The target is an isomerase from Streptomyces: MSDITTTVTQYLALWNETDADKRAAGIAELFAPDAPYIDPLAAVEGHEGFGAVVAGAQEQFKGLSFELHGTVDTHHNLARFQWGLVTAPGTEPVAIGFDVLVTGDDGRIKGVYGFLDKVPGA

The starting antibody Fv, numbered sequentially along each of VH and VL, is: VH: EVKLEESGGGLVQPGGSMKLSCVASGFIVSEKDMNWVRQSPEKGLDWVAEILRKKYGGVTHYAESVKGRFTISRDDSKNSVYLQMNNLRPEDTGIYYCTPSEPSKSYWGQGTLVTVSA VL: DVVMTQTPLSLPVSLGDQASISCRSSQSAGPYSLFSYFHWFLQKPGQSPKLLIYKTSNRASGVPERFSGSGSGTDFTLKISRVEAEDLGVYFCSQSNLFSQTFGGGTKLEIK

Folding the sequences together gives this model.
């Protein structure tokens, strides 16, 4: 299952990619064309929809990085994992999310479904 | 039982410097992200700065109006927060409060008056 | 660059009246507004601000039930069902965002 775990790593890297052209290229490589992305605040489809969500998050969370929190649990074409928003590597996350990521037969992301496990108390 | 005591304010000329202190009792500063908020008749309540607790890296954030001039710091062993203010301007005049980021238990002291008189 | 607009700036009332104060934020709840919270503070004459309502509608400890908060998105309201003399003062709304905070300009509740 290293391929879907690699996909999760690449997916999280998109959230940290600030170059808009590199981010758009990575999204097009990694996502199926009509893949849904759903979290508590957004429900979008397709590459442009997801790109807008990431760009908005980067603006609101300036100074934070997304990183894997714990391990990636996988079976078949599903992965579930937590991610953290951190101020620097090795610090405790100020927010923690939980995602389910689904791949298609070609290994591209067919959907991402997210929840929040820890939100900032402010 | 919870008390926040701000101190260090006073009269200062424009361009001057001043350091404010905030000491807490009955309230554990190391467990909280801490803020300075100021109040003036002209601008009302105006957030100034935040410092996160050590487990979140102790990272600081500033209102745009004070970036580069003010520095927030903490000393958890003294249950204290500080605000170093440099290059003071008349618009920095106000009563300065320290307060935690925890909204359900927002505590404010009596504040310390800073007057920047030209 | 969040701007909080409170209305009215002054609210003259008779004791026992219902009072309503509105607050509007310049930045709506976007995809990441989950980390944005709205609060209300009361500052009585000669005192420091005190928390009244947190996270839109939760009363702080010791706040009477005659105070209620509501709202969503960019529009928030504080209501006082029967104004008492101890309620007089300046009310402030605030929006706490990740790593920043903004206050409204205040509403003075005063006797007619």
């Amino acid at each position: 299952m290293s391929d879907i775990t690699t996909t999760v790593t690449q997916y999280l890297a998109l959230w940290n990619e600030t170059d808009a052209d590199k981010r758009a290229a990575g999204i097009a490589e990694l996502f199926a064309p009509d893949a849904p992305y759903i979290d508590p605040l957004a429900a979008v489809e397709g590459h442009e929809g997801f790109g807008a969500v990431v760009a908005g998050a980067q603006e609101q969370f300036k100074g934070l990085s997304f990183e894997l929190h714990g391990t990636v649990d996988t079976h078949h074409n599903l992965a579930r994992f937590q991610w953290g928003l951190v101020t620097a590597p090795g610090t405790e996350p100020v927010a923690i999310g939980f995602d389910v990521l689904v791949t298609g037969d070609d290994g591209r992301i067919k959907g991402v479904y997210g929840f929040l496990d820890k939100v900032p108390g402010a | 039982e919870v008390k926040l005591e701000e101190s260090g304010g006073g009269l200062v000329q424009p361009g001057g410097s001043m350091k404010l202190s905030c000491v807490a009792s009955g309230f554990i500063v190391s467990e909280k992200d801490m803020n300075w908020v100021r109040q003036s008749p002209e601008k009302g309540l105006d957030w100034v700065a935040e410092i996160l607790r050590k487990k979140y890296g102790g990272v600081t954030h500033y209102a745009e109006s004070v970036k580069g001039r003010f520095t927030i710091s903490r000393d958890d062993s003294k249950n204290s927060v500080y605000l170093q203010m440099n290059n003071l301007r008349p618009e920095d005049t106000g009563i300065y409060y320290c307060t935690p980021s925890e909204p359900s238990k927002s505590y404010w002291g009596q504040g310390t008056l800073v007057t920047v008189s030209a | 660059d969040v701007v909080m607009t409170q209305t009215p700036l002054s609210l003259p009332v008779s004791l026992g009246d219902q009072a309503s104060i509105s607050c509007r934020s310049s930045q709506s709840a976007g995809p990441y507004s989950l980390f944005s919270y709205f609060h209300w503070f009361l500052q009585k004459p000669g005192q420091s601000p005190k928390l009244l309502i947190y996270k839109t509608s939760n009363r702080a400890s010791g706040v009477p039930e005659r105070f209620s908060g509501s709202g969503s998105g960019t529009d928030f309201t504080l209501k006082i069902s029967r104004v008492e003399a101890e309620d007089l003062g300046v009310y402030f709304c605030s929006q706490s965002n990740l790593f920043s905070q903004t206050f409204g300009g205040g509403t003075k509740l005063e006797i007619k």

All structures and outcomes here are computed predictions, not laboratory measurements.

For the VH Ile28→Thr variant, the predicted strength of binding persists. Neither side chain at this CDR-H1 position has a steady contact with the target, and losing the contact between VH Pro103 and target Gly121 carries no evident cost. The starting design remains the current lead.

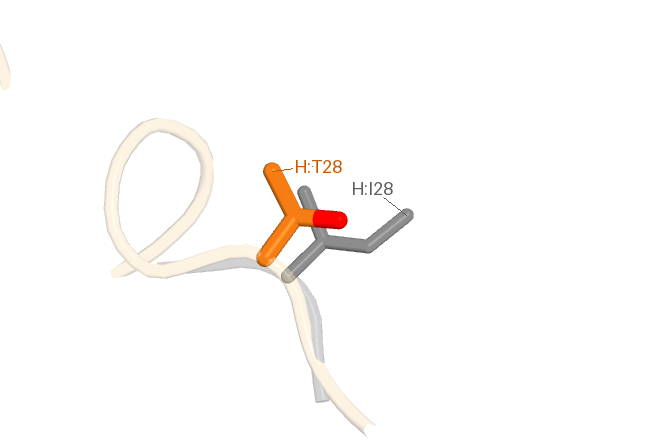
VH Ile28→Thr, with no target residue near enough to draw; close-ups show old side chains in gray, new ones in orange and target residues in blue. Each close-up shows one of several predicted models, with close polar atoms joined by dashes; the text goes by what most predictions agree on, which may be fewer bonds.

Swap in VL Phe99→Leu and the Fv ends up a much weaker predicted binder. Both residues at this CDR-L3 position rest against target Leu64, so the contacts do not explain the loss. The broader aromatic ring may fill the space better, and it is retained.

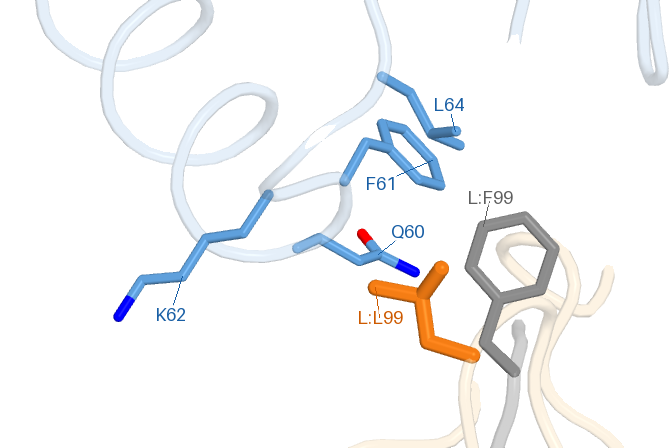
VL Phe99→Leu beside target Gln60, Phe61, Lys62 and Leu64.

In the VH Gly57→Ser/VL Pro31→Met variant, the modelled interaction is weakened. In CDR-H2, serine turns a marginal contact with target Thr87 into a hydrogen bond, while the CDR-L1 methionine only grazes target Leu41 and Gln60. VL Tyr32, Leu98 and Phe99 gain contacts, but VH Lys55 loses its backbone hydrogen bond with target Glu92 and VL Leu98 leaves target Phe61. These losses may outweigh the gains, and neither change is kept.

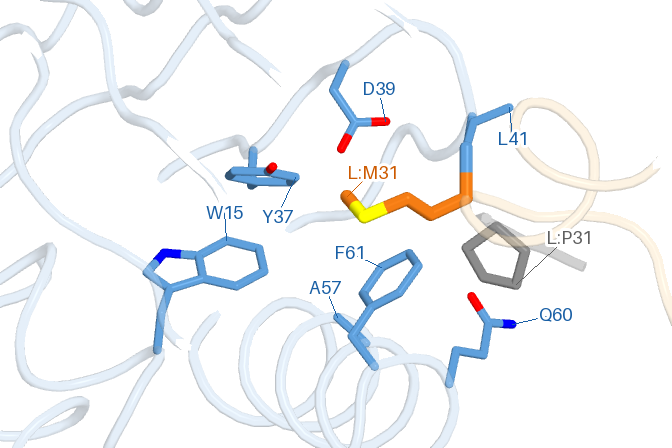
VL Pro31→Met among target residues including Asp39, Leu41, Gln60 and Phe61.

Here VH Tyr56→Phe/VL Leu34→Ser sharply lowers predicted binding. No reliable complex emerges, and the pair is dropped. In the current lead, VH Tyr56 lies along target Glu92, Pro93 and Val94 and hydrogen-bonds to Lys118, while VL Leu34 meets target Leu41 and Leu116. One change removes a hydroxyl and the other a hydrophobic side chain, and their effects cannot be separated.

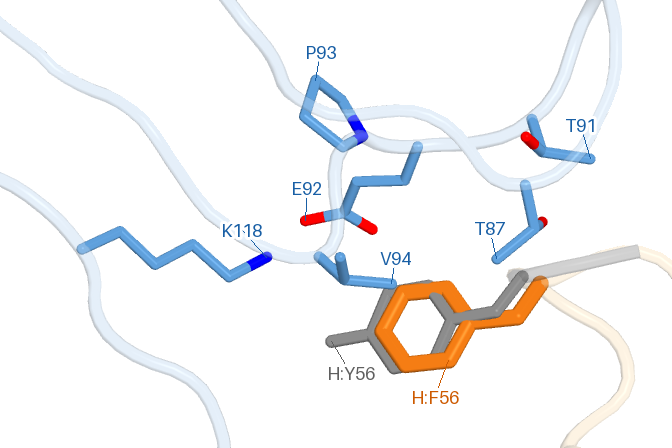
VH Tyr56→Phe near target Thr87, Glu92, Pro93, Val94 and Lys118.

The predicted outcome of VL Leu98→Lys is a large loss of engagement. The leucine sits against target Phe61 and Pro120, whereas the variant cannot be placed with confidence. A charge is probably costly to bury between these nonpolar rings, and leucine stays.

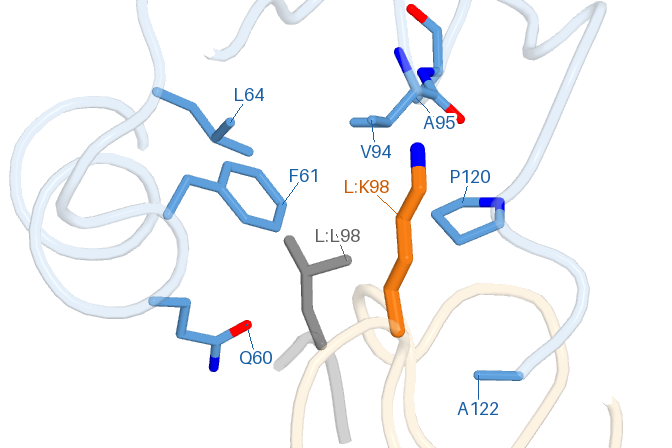
VL Leu98→Lys laid onto the earlier design's pose, near target Phe61, Leu64, Val94 and Pro120.

In the presence of VL Pro31→Glu/Leu34→Arg, computed binding appears greatly diminished. The variant has no dependable binding mode and is set aside. Both changes bring charge into a stretch of CDR-L1 that faces target Leu41, and arginine displaces the leucine that also meets target Leu116. Either could be incompatible with this hydrophobic surface.

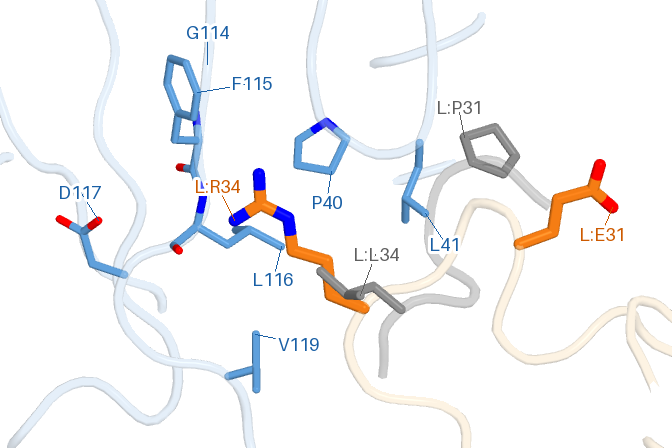
VL Pro31→Glu/Leu34→Arg laid onto the earlier design's pose, near target Pro40, Leu41 and Leu116.

For the VL Gly30→Arg/Tyr37→Val variant, predicted binding strength shrinks markedly. Arginine gains only a glancing contact with target Leu41, valine gives up the tyrosine's light contact with target Val119, Pro120 and Gly121, and VL Leu34 picks up target Pro40. Such small shifts hardly account for the loss, which may instead reflect poorer support for CDR-L1. The current lead is unchanged.

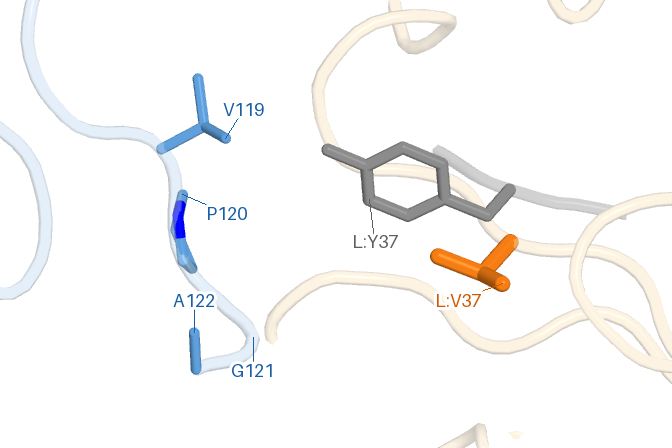
VL Tyr37→Val beside target Val119, Pro120, Gly121 and Ala122.

Swap in VL Pro31→Asn/Phe99→Gly and the Fv is expected to bind far more weakly. Its placement on the target is uncertain, and the pair is discarded. Proline only brushes target Leu41, whereas glycine removes the whole side chain that meets target Leu64. That fits the earlier loss with leucine at VL 99, although asparagine may contribute.

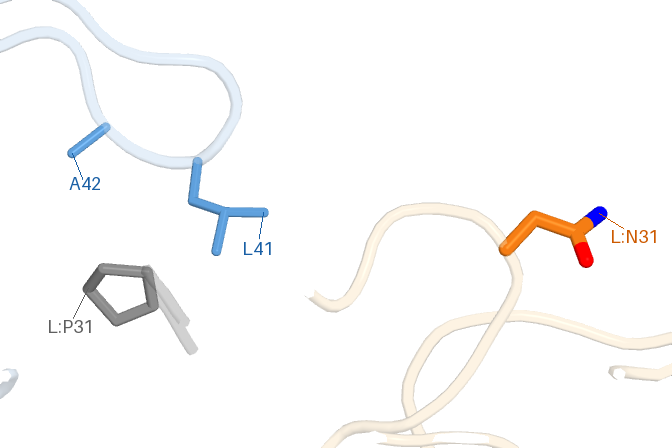
VL Pro31→Asn laid onto the earlier design's pose, near target Leu41 and Ala42.

In the VH Ile28→Thr/VL Pro31→Thr variant, the predicted interaction is strengthened. VH Thr28 again makes no steady contact and is neutral alone, which points to VL Thr31. That residue only skims target Leu41 and Gln60, but its neighbour VL Tyr32 now lies against target Asp39 and hydrogen-bonds to it. VH Arg53 also gains a hydrogen bond to the backbone of target Ala122. The benefit may be indirect, with threonine letting CDR-L1 settle differently. This design becomes the current lead.

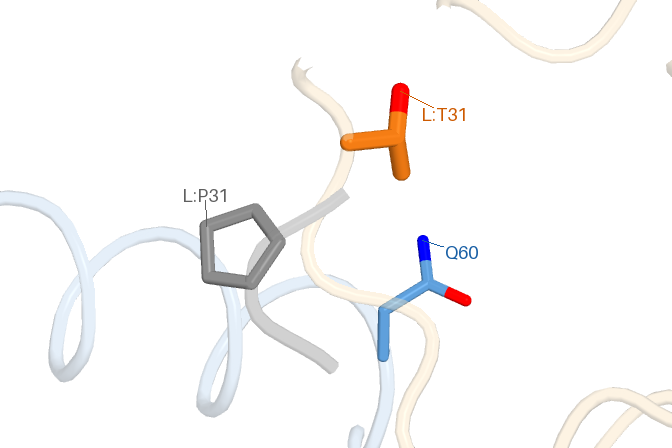
VL Pro31→Thr near target Gln60, with the old binder laid onto the new pose.

Here VH Ser101→Thr/VL Leu34→Tyr raises predicted binding. In CDR-H3, threonine adds a faint contact with target Gly121. VL Tyr34 gives up the leucine's contacts with target Pro40 and Leu116, keeps Leu41 and Phe61, and forms hydrogen bonds with Asp39 and, through backbone, Gln60. VL Tyr32 trades target Asp39 for a backbone hydrogen bond with Gln60, and VH Lys55 no longer sits close to the like charge of target Lys118. A ring bearing a hydroxyl plausibly suits this mixed surface, though neither change is tested alone. Both enter the current lead.

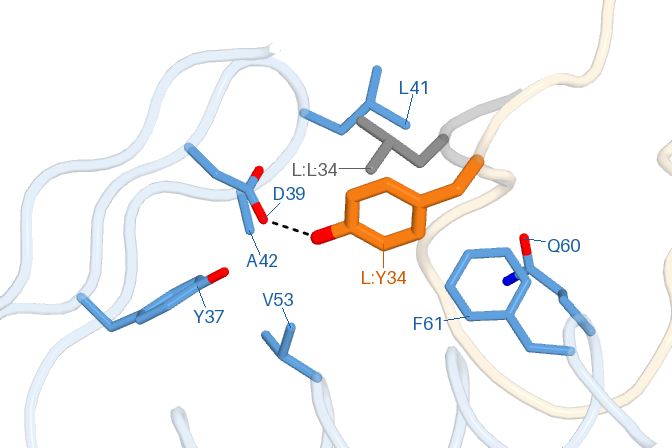
VL Leu34→Tyr among target residues including Asp39, Leu41, Gln60 and Phe61.

The predicted outcome of VH Leu52→Ser is a steep drop in engagement. Leucine has only a slight contact with target Thr87, which serine lacks, but nearby VH Tyr56 also loses its contact with target Pro93 and its hydrogen bond to Lys118. Leucine may therefore act mainly by bracing CDR-H2, and it is retained.

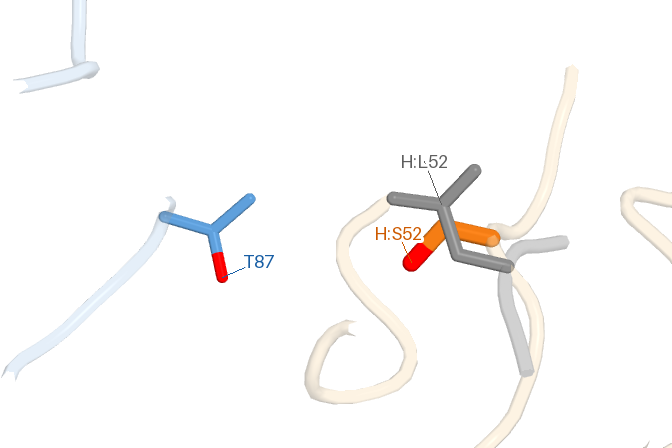
VH Leu52→Ser near target Thr87.

In the presence of VH Tyr56→Gln, modelled binding appears enhanced. Glutamine preserves the backbone hydrogen bond to target Thr87 and the contacts with Glu92 and Val94. It loses the hydrogen bond to target Lys118 but forms new ones with Glu92 and the backbone of Pro93, while the salt bridge between VH Lys55 and target Glu92 disappears. The flexible amide, both donor and acceptor, seems to match this loop better than the ring does. The change joins the current lead.

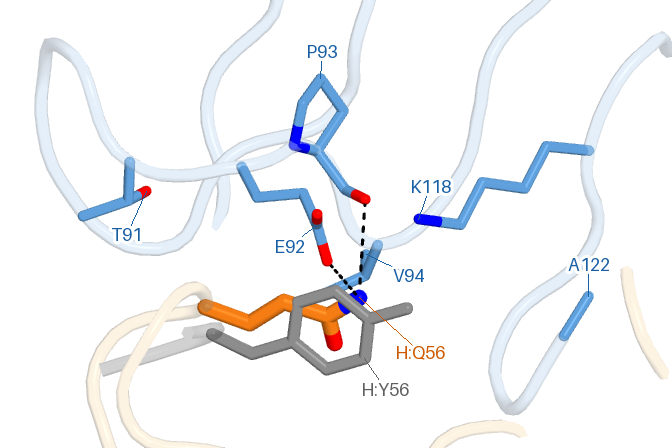
VH Tyr56→Gln beside target Glu92, Pro93, Val94 and Lys118.

For the VH Gly57→Arg/VL Phe35→Tyr variant, expected binding strength falls steeply. No trustworthy complex is obtained, and neither change is adopted. In the current lead, VL Phe35 is enclosed by target Phe61, Leu85, Ala95, Leu116, Val119 and Pro120, where an added hydroxyl might find no partner. Arginine could equally crowd target Thr87 and Thr91, which the glycine just reaches.

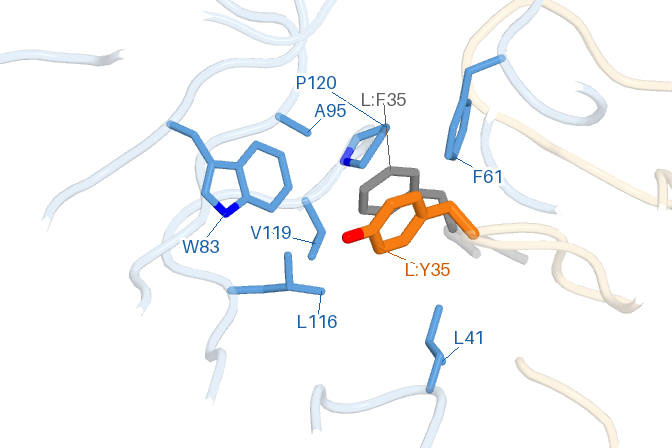
VL Phe35→Tyr among target residues including Phe61, Ala95, Leu116, Val119 and Pro120.

Swap in VL Phe35→Leu and the Fv ends up a weaker predicted binder. Leucine still meets target Phe61, Leu116 and Pro120 but no longer reaches Leu85, Ala95 or Val119. It apparently underfills the hydrophobic pocket, so phenylalanine stays.

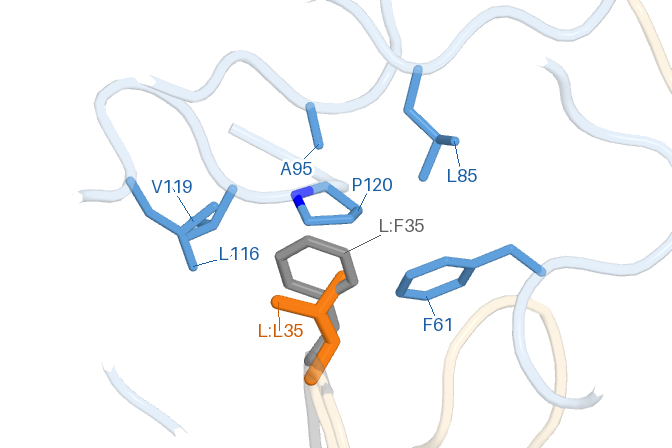
VL Phe35→Leu among target Phe61, Leu85, Ala95, Leu116, Val119 and Pro120.

In the VL Ser33→Ala/Tyr34→Gly variant, the computed interaction is greatly weakened. Alanine keeps the serine's marginal contacts, but glycine forfeits the hydrogen bonds with target Asp39 and Gln60 and merely grazes Leu41 and Phe61. VL Tyr32 also loses its bond to target Gln60, and VL Phe35 its contact with target Val119. Removing the tyrosine is the likelier cause, though it is not isolated, and the pair is not kept.

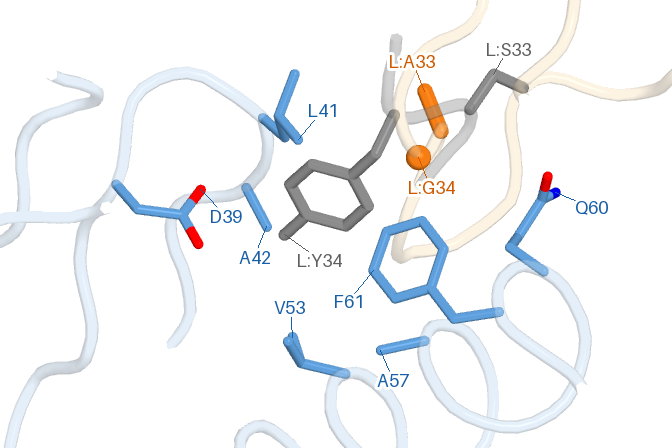
VL Ser33→Ala/Tyr34→Gly near target Asp39, Leu41, Gln60 and Phe61.

Here VH Asp33→Arg/Thr101→Val lowers predicted binding. Arginine lightly contacts target Pro120 and Gly121, and valine sits more firmly against Gly121 than threonine does. VH Arg53 gains a salt bridge with target Glu92 but loses its hydrogen bond to the Ala122 backbone. That exchange or the charge reversal in CDR-H1 may be responsible, and the current lead stands.

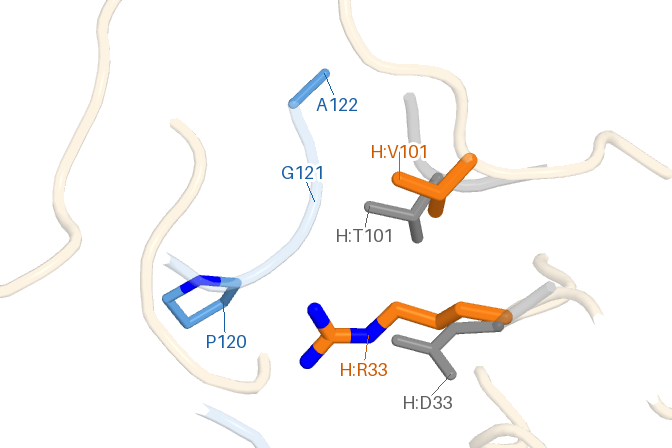
VH Asp33→Arg/Thr101→Val beside target Pro120, Gly121 and Ala122.

The best design overall carries VH Ile28→Thr/Tyr56→Gln/Ser101→Thr and VL Pro31→Thr/Leu34→Tyr. Its interface is confidently modelled, and it is predicted to bind far better than the starting Fv: VH: EVKLEESGGGLVQPGGSMKLSCVASGFTVSEKDMNWVRQSPEKGLDWVAEILRKKQGGVTHYAESVKGRFTISRDDSKNSVYLQMNNLRPEDTGIYYCTPTEPSKSYWGQGTLVTVSA VL: DVVMTQTPLSLPVSLGDQASISCRSSQSAGTYSYFSYFHWFLQKPGQSPKLLIYKTSNRASGVPERFSGSGSGTDFTLKISRVEAEDLGVYFCSQSNLFSQTFGGGTKLEIK

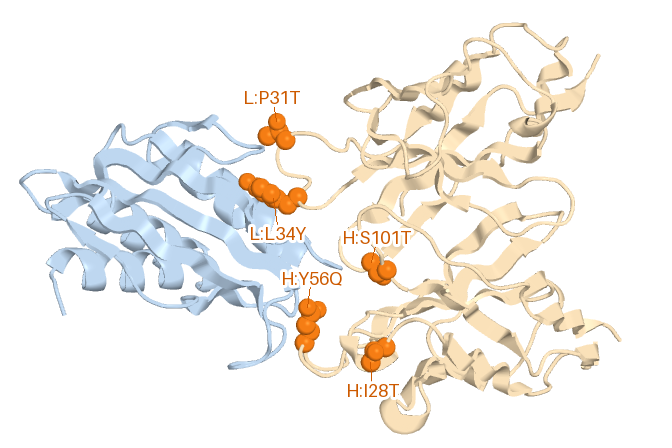
The final complex, with the target in pale blue, the binder in pale orange and side chains that differ from the start as orange spheres.

The predictions favor a binder that covers the target's hydrophobic surface with large nonpolar side chains: phenylalanine at VL 35 in the pocket around target Phe61, Leu116 and Val119, leucine at VL 98 against Phe61 and Pro120, and phenylalanine at VL 99 against Leu64. At the polar margins they favor hydrogen-bonding residues, with VL Tyr32 and Tyr34 engaging target Gln60, VL Tyr34 also reaching Asp39, VH Lys55 and Gln56 along target Glu92 and Pro93, and VH Arg53 at the backbone of target Gly121 and Ala122. VL Thr31 and VH Leu52 appear to help indirectly. The predictions disfavor shrinking VL 35, VL 99 or VH 52, placing a charge at VL 98 and, on evidence from paired changes only, putting a small or charged residue at VL 34.